The binder covers a mostly helical patch on the urease accessory protein UreE from Rhodobacterales, plus a neighbouring strand and loop. The patch mixes hydrophobic side chains with charged ones, and the 73-residue minibinder meets it with its first two helices.

Target sequence: MTGEGPLMLDRILGQVDEEPWAEMLHALDHLGGLETVAIPEAEAGRKRIRLTTDRGRDCAIALPRAQKLTDGAVLYCRDGMAIVARIGGGARLRLVPHSLGDALRLGHWCGNLHWKVVFGEGWMDVILDGPEARYRDRLRDLATLARFDIG

Starting binder: SLGIFEEAVEILKEFVAEGADTETLLEPTETFKAAHKQILDETKEHPKEIKDLLRQLEEIIEILKKRRARENQ

Backbone model:
């Protein structure tokens, strides 16, 4: 049944790293009652965001104009569970090429590996969809083909 | 886990004693109590200690409800 209402998240209750939330949510997490919703950085400023938590719960975020979605925002605490927002929820590795030629080679190989990247002025971010160690291992191989810094 | 629950109850007691915002904490505190009540019913580990902490949470909730009632006068 499509169109059933998602869980509505319409206010920020607090921040996950501030008391009493830090200790309460730590305890709830130990009971399996803490869920997270990963929000891509590009979407964090939208008026409405429809997402799924890490436990598969369908949610819709629609905050009042006065509230800005922030990383660590506690969006829900009811019925034995809580939901926390994580903005930029996928880890990123920033690559800084040493030259234009290095950037071209790096971009080519990231594309060949089907990696998702975000480009900026003089840098690129690889969006991690798996263990960071896997990406770092591959970047070690790429370092024989292009010069770049990670960080 | 019992130590983590105990510490969280102590933190809540401190915030409530200091006059914490009742509108923000009441429903989360009820949620926190309900989750731990479920654990008591399911595992039966440390039942005496968990029951005492649940009773303390009930007292905190009553304090918050009374404050909300006064604030809404």
């Amino acid at each position: 049944m499509t169109g059933e209402g998602p869980l509505m998240l319409d206010r920020i209750l607090g921040q996950v790293d501030e008391e009493p939330w830090a200790e309460m949510l730590h305890a709830l997490d130990h009971l399996g009652g803490l869920e997270t919703v990963a929000i891509p950085e590009a979407e964090a400023g939208r008026k409405r965001i429809r997402l799924t938590t890490d436990r598969g719960r369908d949610c819709a975020i629609a905050l009042p104009r006065a509230q800005k979605l922030t990383d660590g925002a506690v969006l829900y605490c009811r019925d034995g569970m809580a939901i926390v927002a994580r903005i930029g929820g996928g880890a990123r590795l920033r690559l800084v090429p040493h030259s234009l030629g290095d950037a071209l080679r790096l971009g080519h190989w990231c594309g060949n590996l089907h990696w998702k990247v975000v480009f900026g002025e003089g840098w690129m971010d690889v969006i991690l969809d798996g263990p960071e160690a896997r990406y770092r291992d591959r970047l070690r191989d790429l370092a024989t083909l292009a010069r770049f810094d990670i960080g | 886990s019992l130590g983590i629950f105990e510490e969280a109850v102590e933190i809540l007691k401190e915030f409530v004693a200091e006059g914490a915002d009742t509108e923000t904490l009441l429903e989360p505190t009820e949620t926190f109590k309900a989750a731990h009540k479920q654990i008591l019913d399911e595992t039966k580990e440390h039942p005496k200690e968990i029951k005492d902490l649940l009773r303390q949470l009930e007292e905190i909730i009553e304090i918050l409800k009374k404050r909300r009632a006064r604030e809404n006068q």

All structures and effects here come from computation, with nothing measured at the bench. Each round makes one swap in the working design, meaning the best binder so far.

### Round 1: A8Y

The A8Y variant is predicted to lose affinity for the target. Binder A8, on helix 1, lies against target E23, and with tyrosine there the binder has no reliable placement. The likely reading is that the helices sit too close for a ring. Alanine stays.

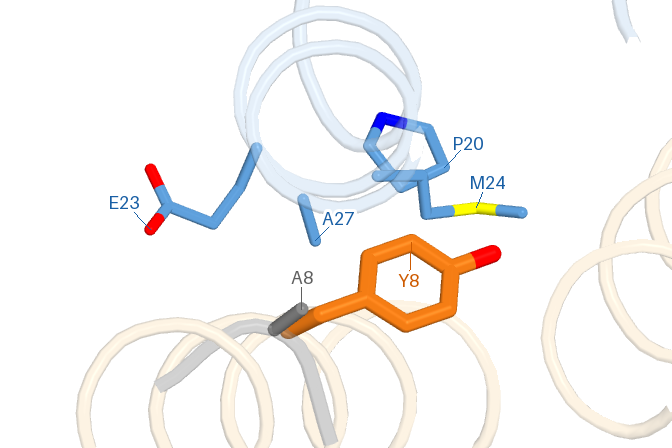
A8Y laid onto the earlier pose, with the old side chain gray, the new one orange, and target P20, E23, M24 and A27 blue. The close-ups each come from a single predicted structure, whose polar contacts are dashed; the discussion ignores those that don't recur across predictions.

### Round 2: E7P

E7P, compared with the working design, produces equivalent predicted binding. Proline touches target E23 just as glutamate does, while other helix 1 contacts reshuffle. Removing a like charge may offset proline's usual cost in a helix. The swap is not kept.

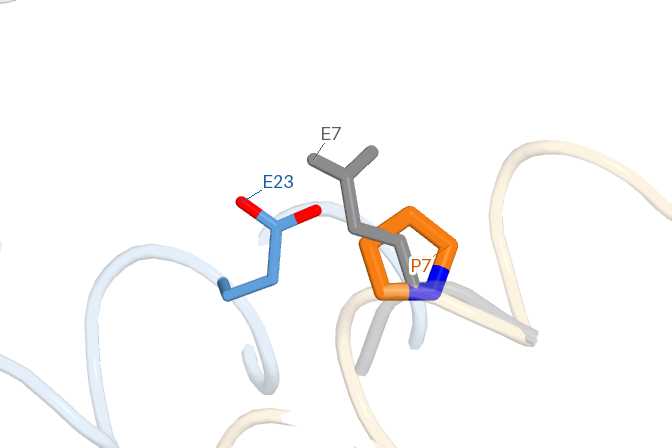
E7P beside target E23, with the old binder laid onto the new pose.

### Round 3: T31Y

Following T31Y, computed affinity decreases. Binder T31, on helix 2, hydrogen bonds to the backbone of target C77 and nestles against C77, R78 and G80. The variant cannot be docked with confidence. Tyrosine has a hydroxyl too, but probably holds it too far out to make that bond.

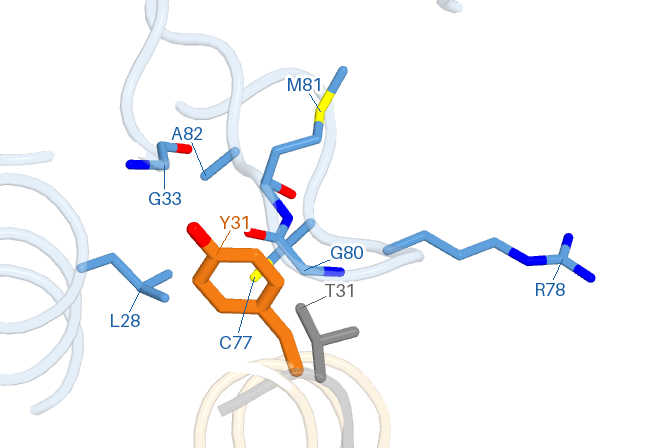
T31Y laid onto the earlier pose, near target C77, R78, G80 and M81.

### Round 4: T31W

In silico, T31W should lower affinity. Tryptophan removes the hydroxyl that meets the target C77 backbone and adds a much larger side chain. No dependable complex emerges, so crowding against the strand and loop is only an inference.

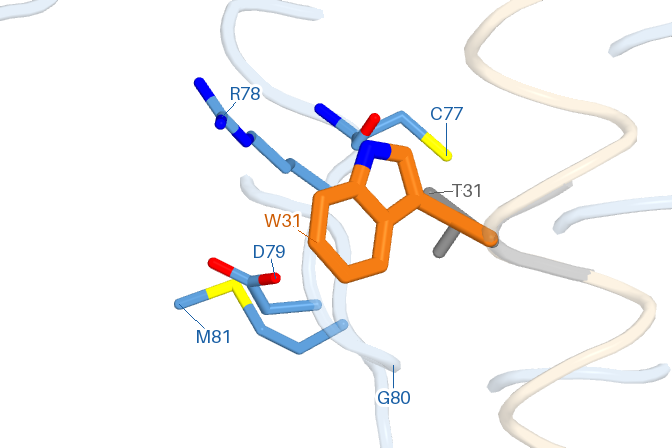
T31W laid onto the earlier pose, with target C77 through M81.

### Round 5: T31I

When T31I is introduced, modelled binding is weakened. The bound arrangement is again uncertain. Isoleucine is branched like threonine and only a little larger, but its side chain cannot hydrogen bond. Together, these swaps suggest that the site by target C77 needs something both small and polar, and T31 stays.

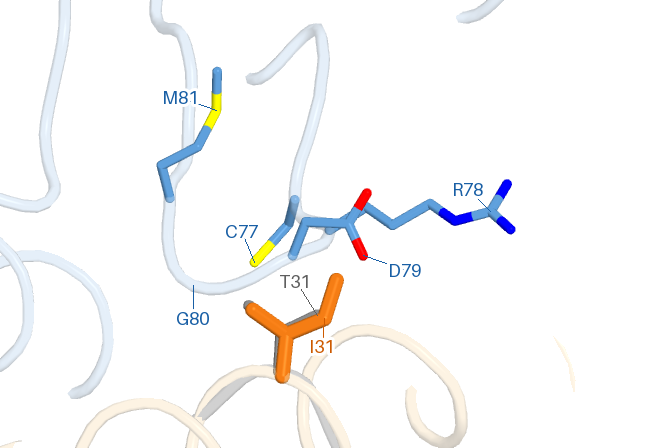
T31I laid onto the earlier pose, alongside target C77 through M81.

### Round 6: F15S

Consider F15S, which is expected to worsen binding. The ring of binder F15, on helix 1, covers target E19 and P20, and the serine variant finds no convincing fit. Aromatic rings stack well on proline, and serine probably leaves that surface bare. F15 is retained.

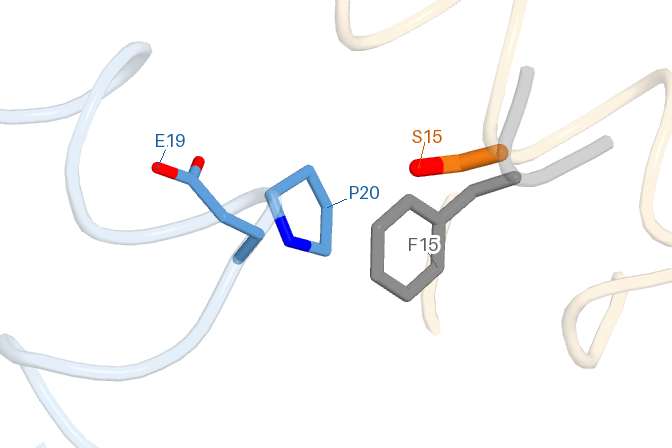
F15S with target E19 and P20.

### Round 7: A35Y

The A35Y variant is predicted to give up affinity. Binder A35, on helix 2, only grazes target L28, L31 and G80. That might look like a gap to fill, but tyrosine leaves the binder's position unresolved, so the space may be too small for it. The swap is dropped.

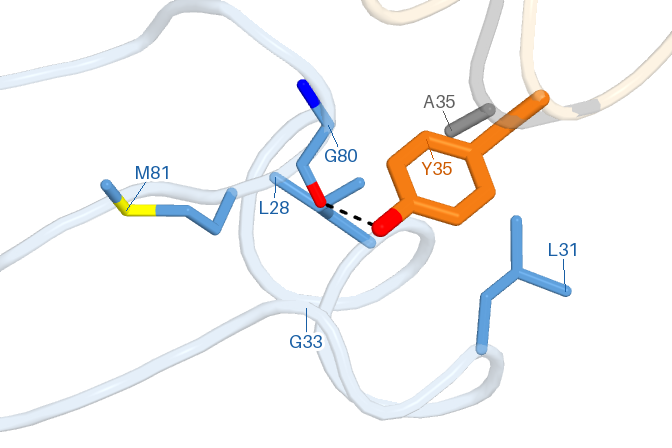
A35Y among target L28, L31, G33, G80 and M81.

### Round 8: A8K

Against the working design, A8K produces looser computed binding. Lysine could in principle pair with target E23, which the alanine touches, yet no trustworthy pose results. Since tyrosine also loses here, size seems to matter more than charge, and A8 remains.

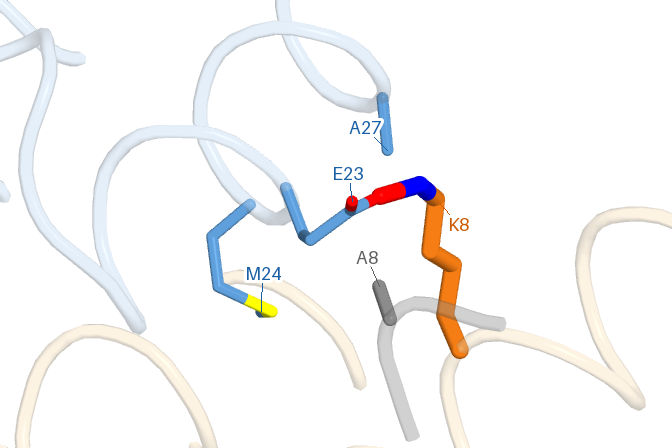
A8K with target E23, M24 and A27.

### Round 9: L12F

Predicted affinity falls after L12F. Binder L12, on helix 1, rests on target P20 and M24, and the variant has no well-defined binding mode. Both side chains are hydrophobic, so the trouble is presumably the ring's size or shape. The working design is still the starting sequence.

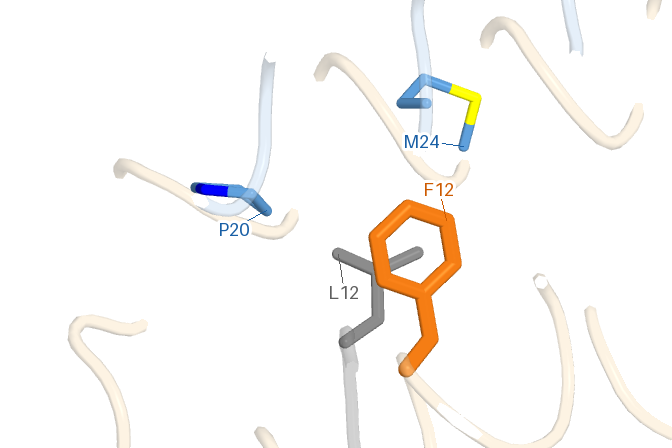
L12F with target P20 and M24.

### Round 10: I4V

In silico, I4V should not alter affinity. Near the start of helix 1, valine reaches the same target residues as isoleucine: H26, A27 and H30. The extra carbon apparently contributes little, and with nothing gained, I4 stays.

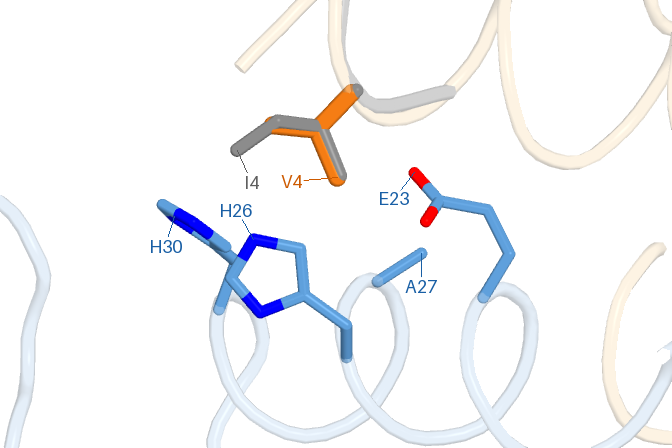
I4V near target E23, H26, A27 and H30, with the old binder laid onto the new pose.

### Round 11: E7Y

With E7Y in the working design, predicted binding is improved. Both residues lie against target E23, so the partner is unchanged. Tyrosine plausibly removes repulsion between two acids and offers a broad surface, without the helix penalty of the proline tried earlier. E7Y is carried forward.

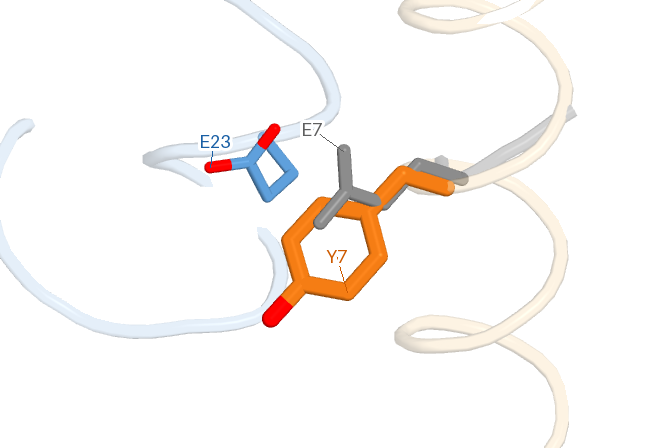
E7Y beside target E23.

### Round 12: F32Y

Take F32Y, which is computed to worsen binding greatly. Binder F32, on helix 2, presses on the nonpolar target residues M24 and A27. With just a hydroxyl added, the binder can no longer be placed reliably. That group probably ends up buried without room or a hydrogen bond partner, and phenylalanine stays.

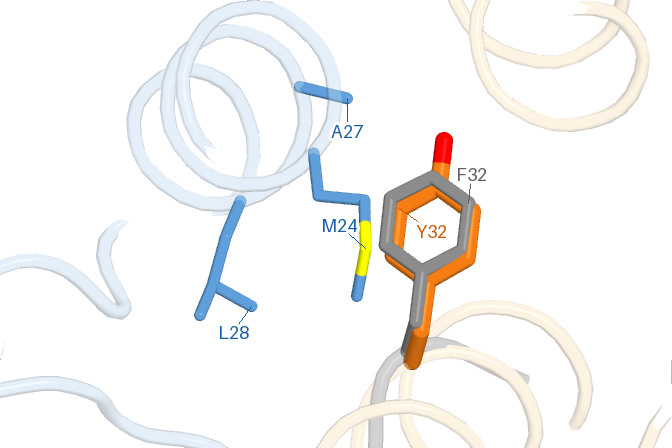
F32Y with target M24, A27 and L28.

### Round 13: F15H

The F15H variant is expected to lose affinity. Histidine still meets target E19 and P20. Elsewhere, binder I11, L12 and L25 lose touch with target E19, P20 and W21 respectively, while binder F5 picks up target A27, H30 and L31. Like serine, the smaller, more polar ring seems to hold this end of the patch less well. It is not kept.

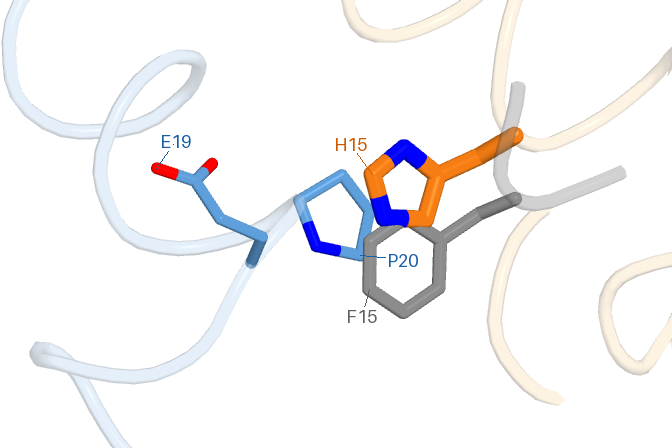
F15H with target E19 and P20.

### Round 14: P28L

P28L, compared with the working design, produces much tighter predicted binding. The proline, on binder helix 2, touches target W21 and C77. Leucine keeps both and extends to target P20 and M24. It likely fills a hydrophobic hollow, and it restores a backbone NH that may steady the helix.

Other contacts shift too. Binder F5 meets target L31, binder T24 meets target W21, and binder E27 forms a salt bridge with target R11, while binder A8, I11 and L12 shed some contact. P28L joins E7Y in the working design.

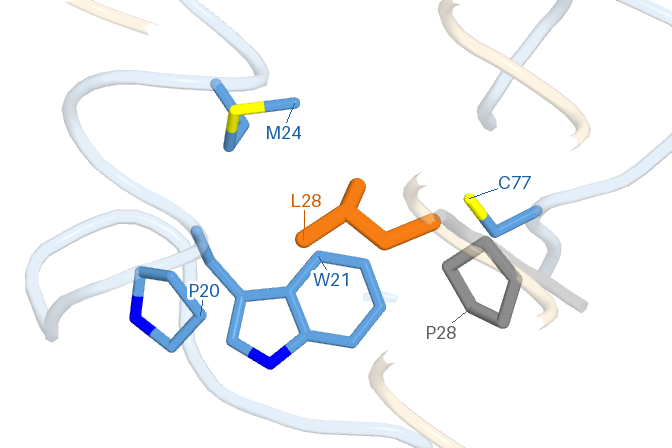
P28L with target P20, W21, M24 and C77.

### Round 15: L12F

Modelled affinity decreases when L12F is tried in this newer background. This time the complex is well defined: phenylalanine sits on target M24 as leucine does, and binder I39 gains target L31. These contacts don't explain the loss, but leucine is favored in both backgrounds and stays.

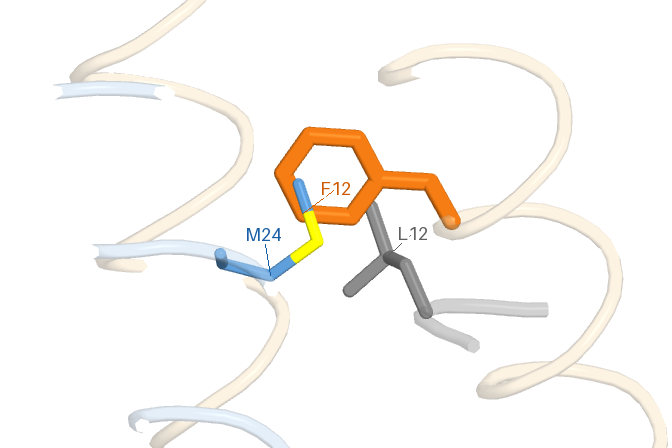
L12F beside target M24.

### Round 16: Q38H

In silico, Q38H should leave affinity about where it is. Binder Q38, on helix 2, brushes target D79 and G80. Histidine skims only D79, and binder T31 loses contact with target L28. This rim position seems to carry little weight, and the swap is set aside.

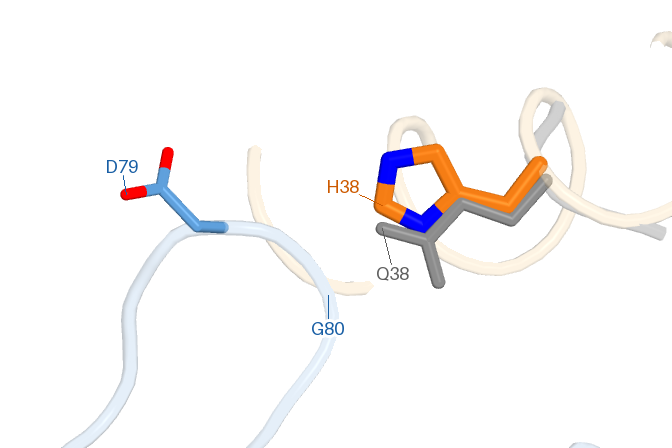
Q38H with target D79 and G80.

### Round 17: A34L

When A34L goes in, computed binding is essentially unchanged. The alanine on helix 2 touches target D79, and leucine adds target G80, with some extra contact along binder helix 1. An acidic loop probably offers little reward for more hydrophobic bulk. A34 stays.

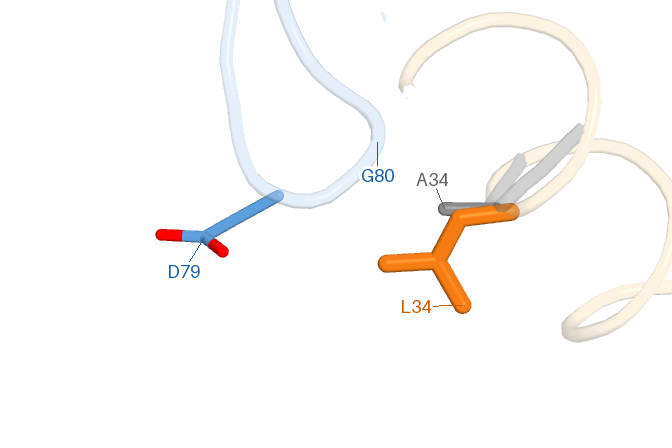
A34L with target D79 and G80.

### Round 18: E27I

Consider E27I, which is predicted to improve binding. This helix 2 position trades its salt bridge with target R11 for packing against target C77, and binder T31 loses touch with target L28. The glutamate pairs with target R78 in the starting design, so its bridge may be a loose one, worth less than covering a nonpolar cysteine. E27I is kept.

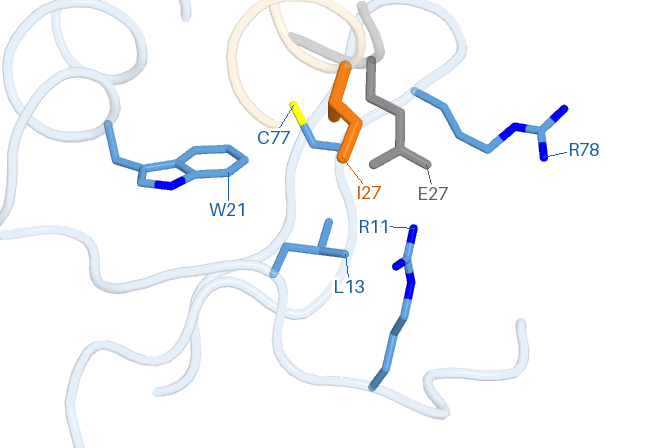
E27I with target R11, L13, W21, C77 and R78.

### What the target wants

The best design of the series carries E7Y, E27I and P28L. It is predicted to bind far better than the start, with a confidently modelled interface.

Final binder: SLGIFEYAVEILKEFVAEGADTETLLILTETFKAAHKQILDETKEHPKEIKDLLRQLEEIIEILKKRRARENQ

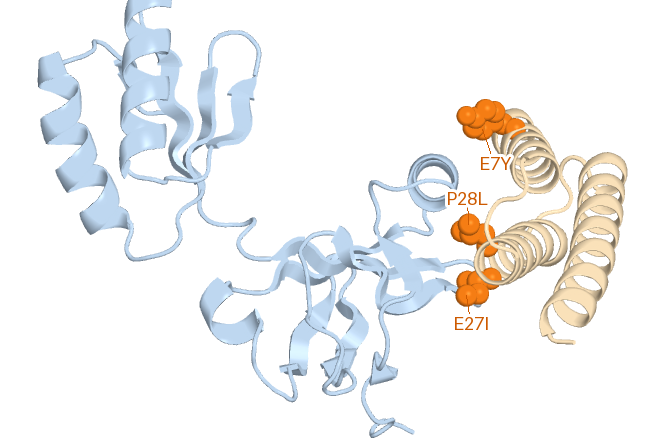
The whole final complex, with the target pale blue, the binder pale orange, and side chains that differ from the start as orange spheres.

The predictions favor a closely fitted hydrophobic centre. Leucine at binder position 28 covers target P20, W21 and M24, and phenylalanine at binder position 32 covers target M24, A27, L28 and L31. Around them, binder L12 suits target M24, binder F15 suits target P20, and binder I27 suits target C77.

Polar groups are favored where they have a partner. In the final model, binder T31 hydrogen bonds to the backbone of target C77 and R78, and binder Y7 hydrogen bonds to target E23.

On the binder, the predictions argue against large residues at 8 and 35, a ring at 12, more polar side chains at 15, bulkier replacements for T31, and above all a hydroxyl on F32. Positions 4, 34 and 38 tolerate the swaps tried but gain nothing from them.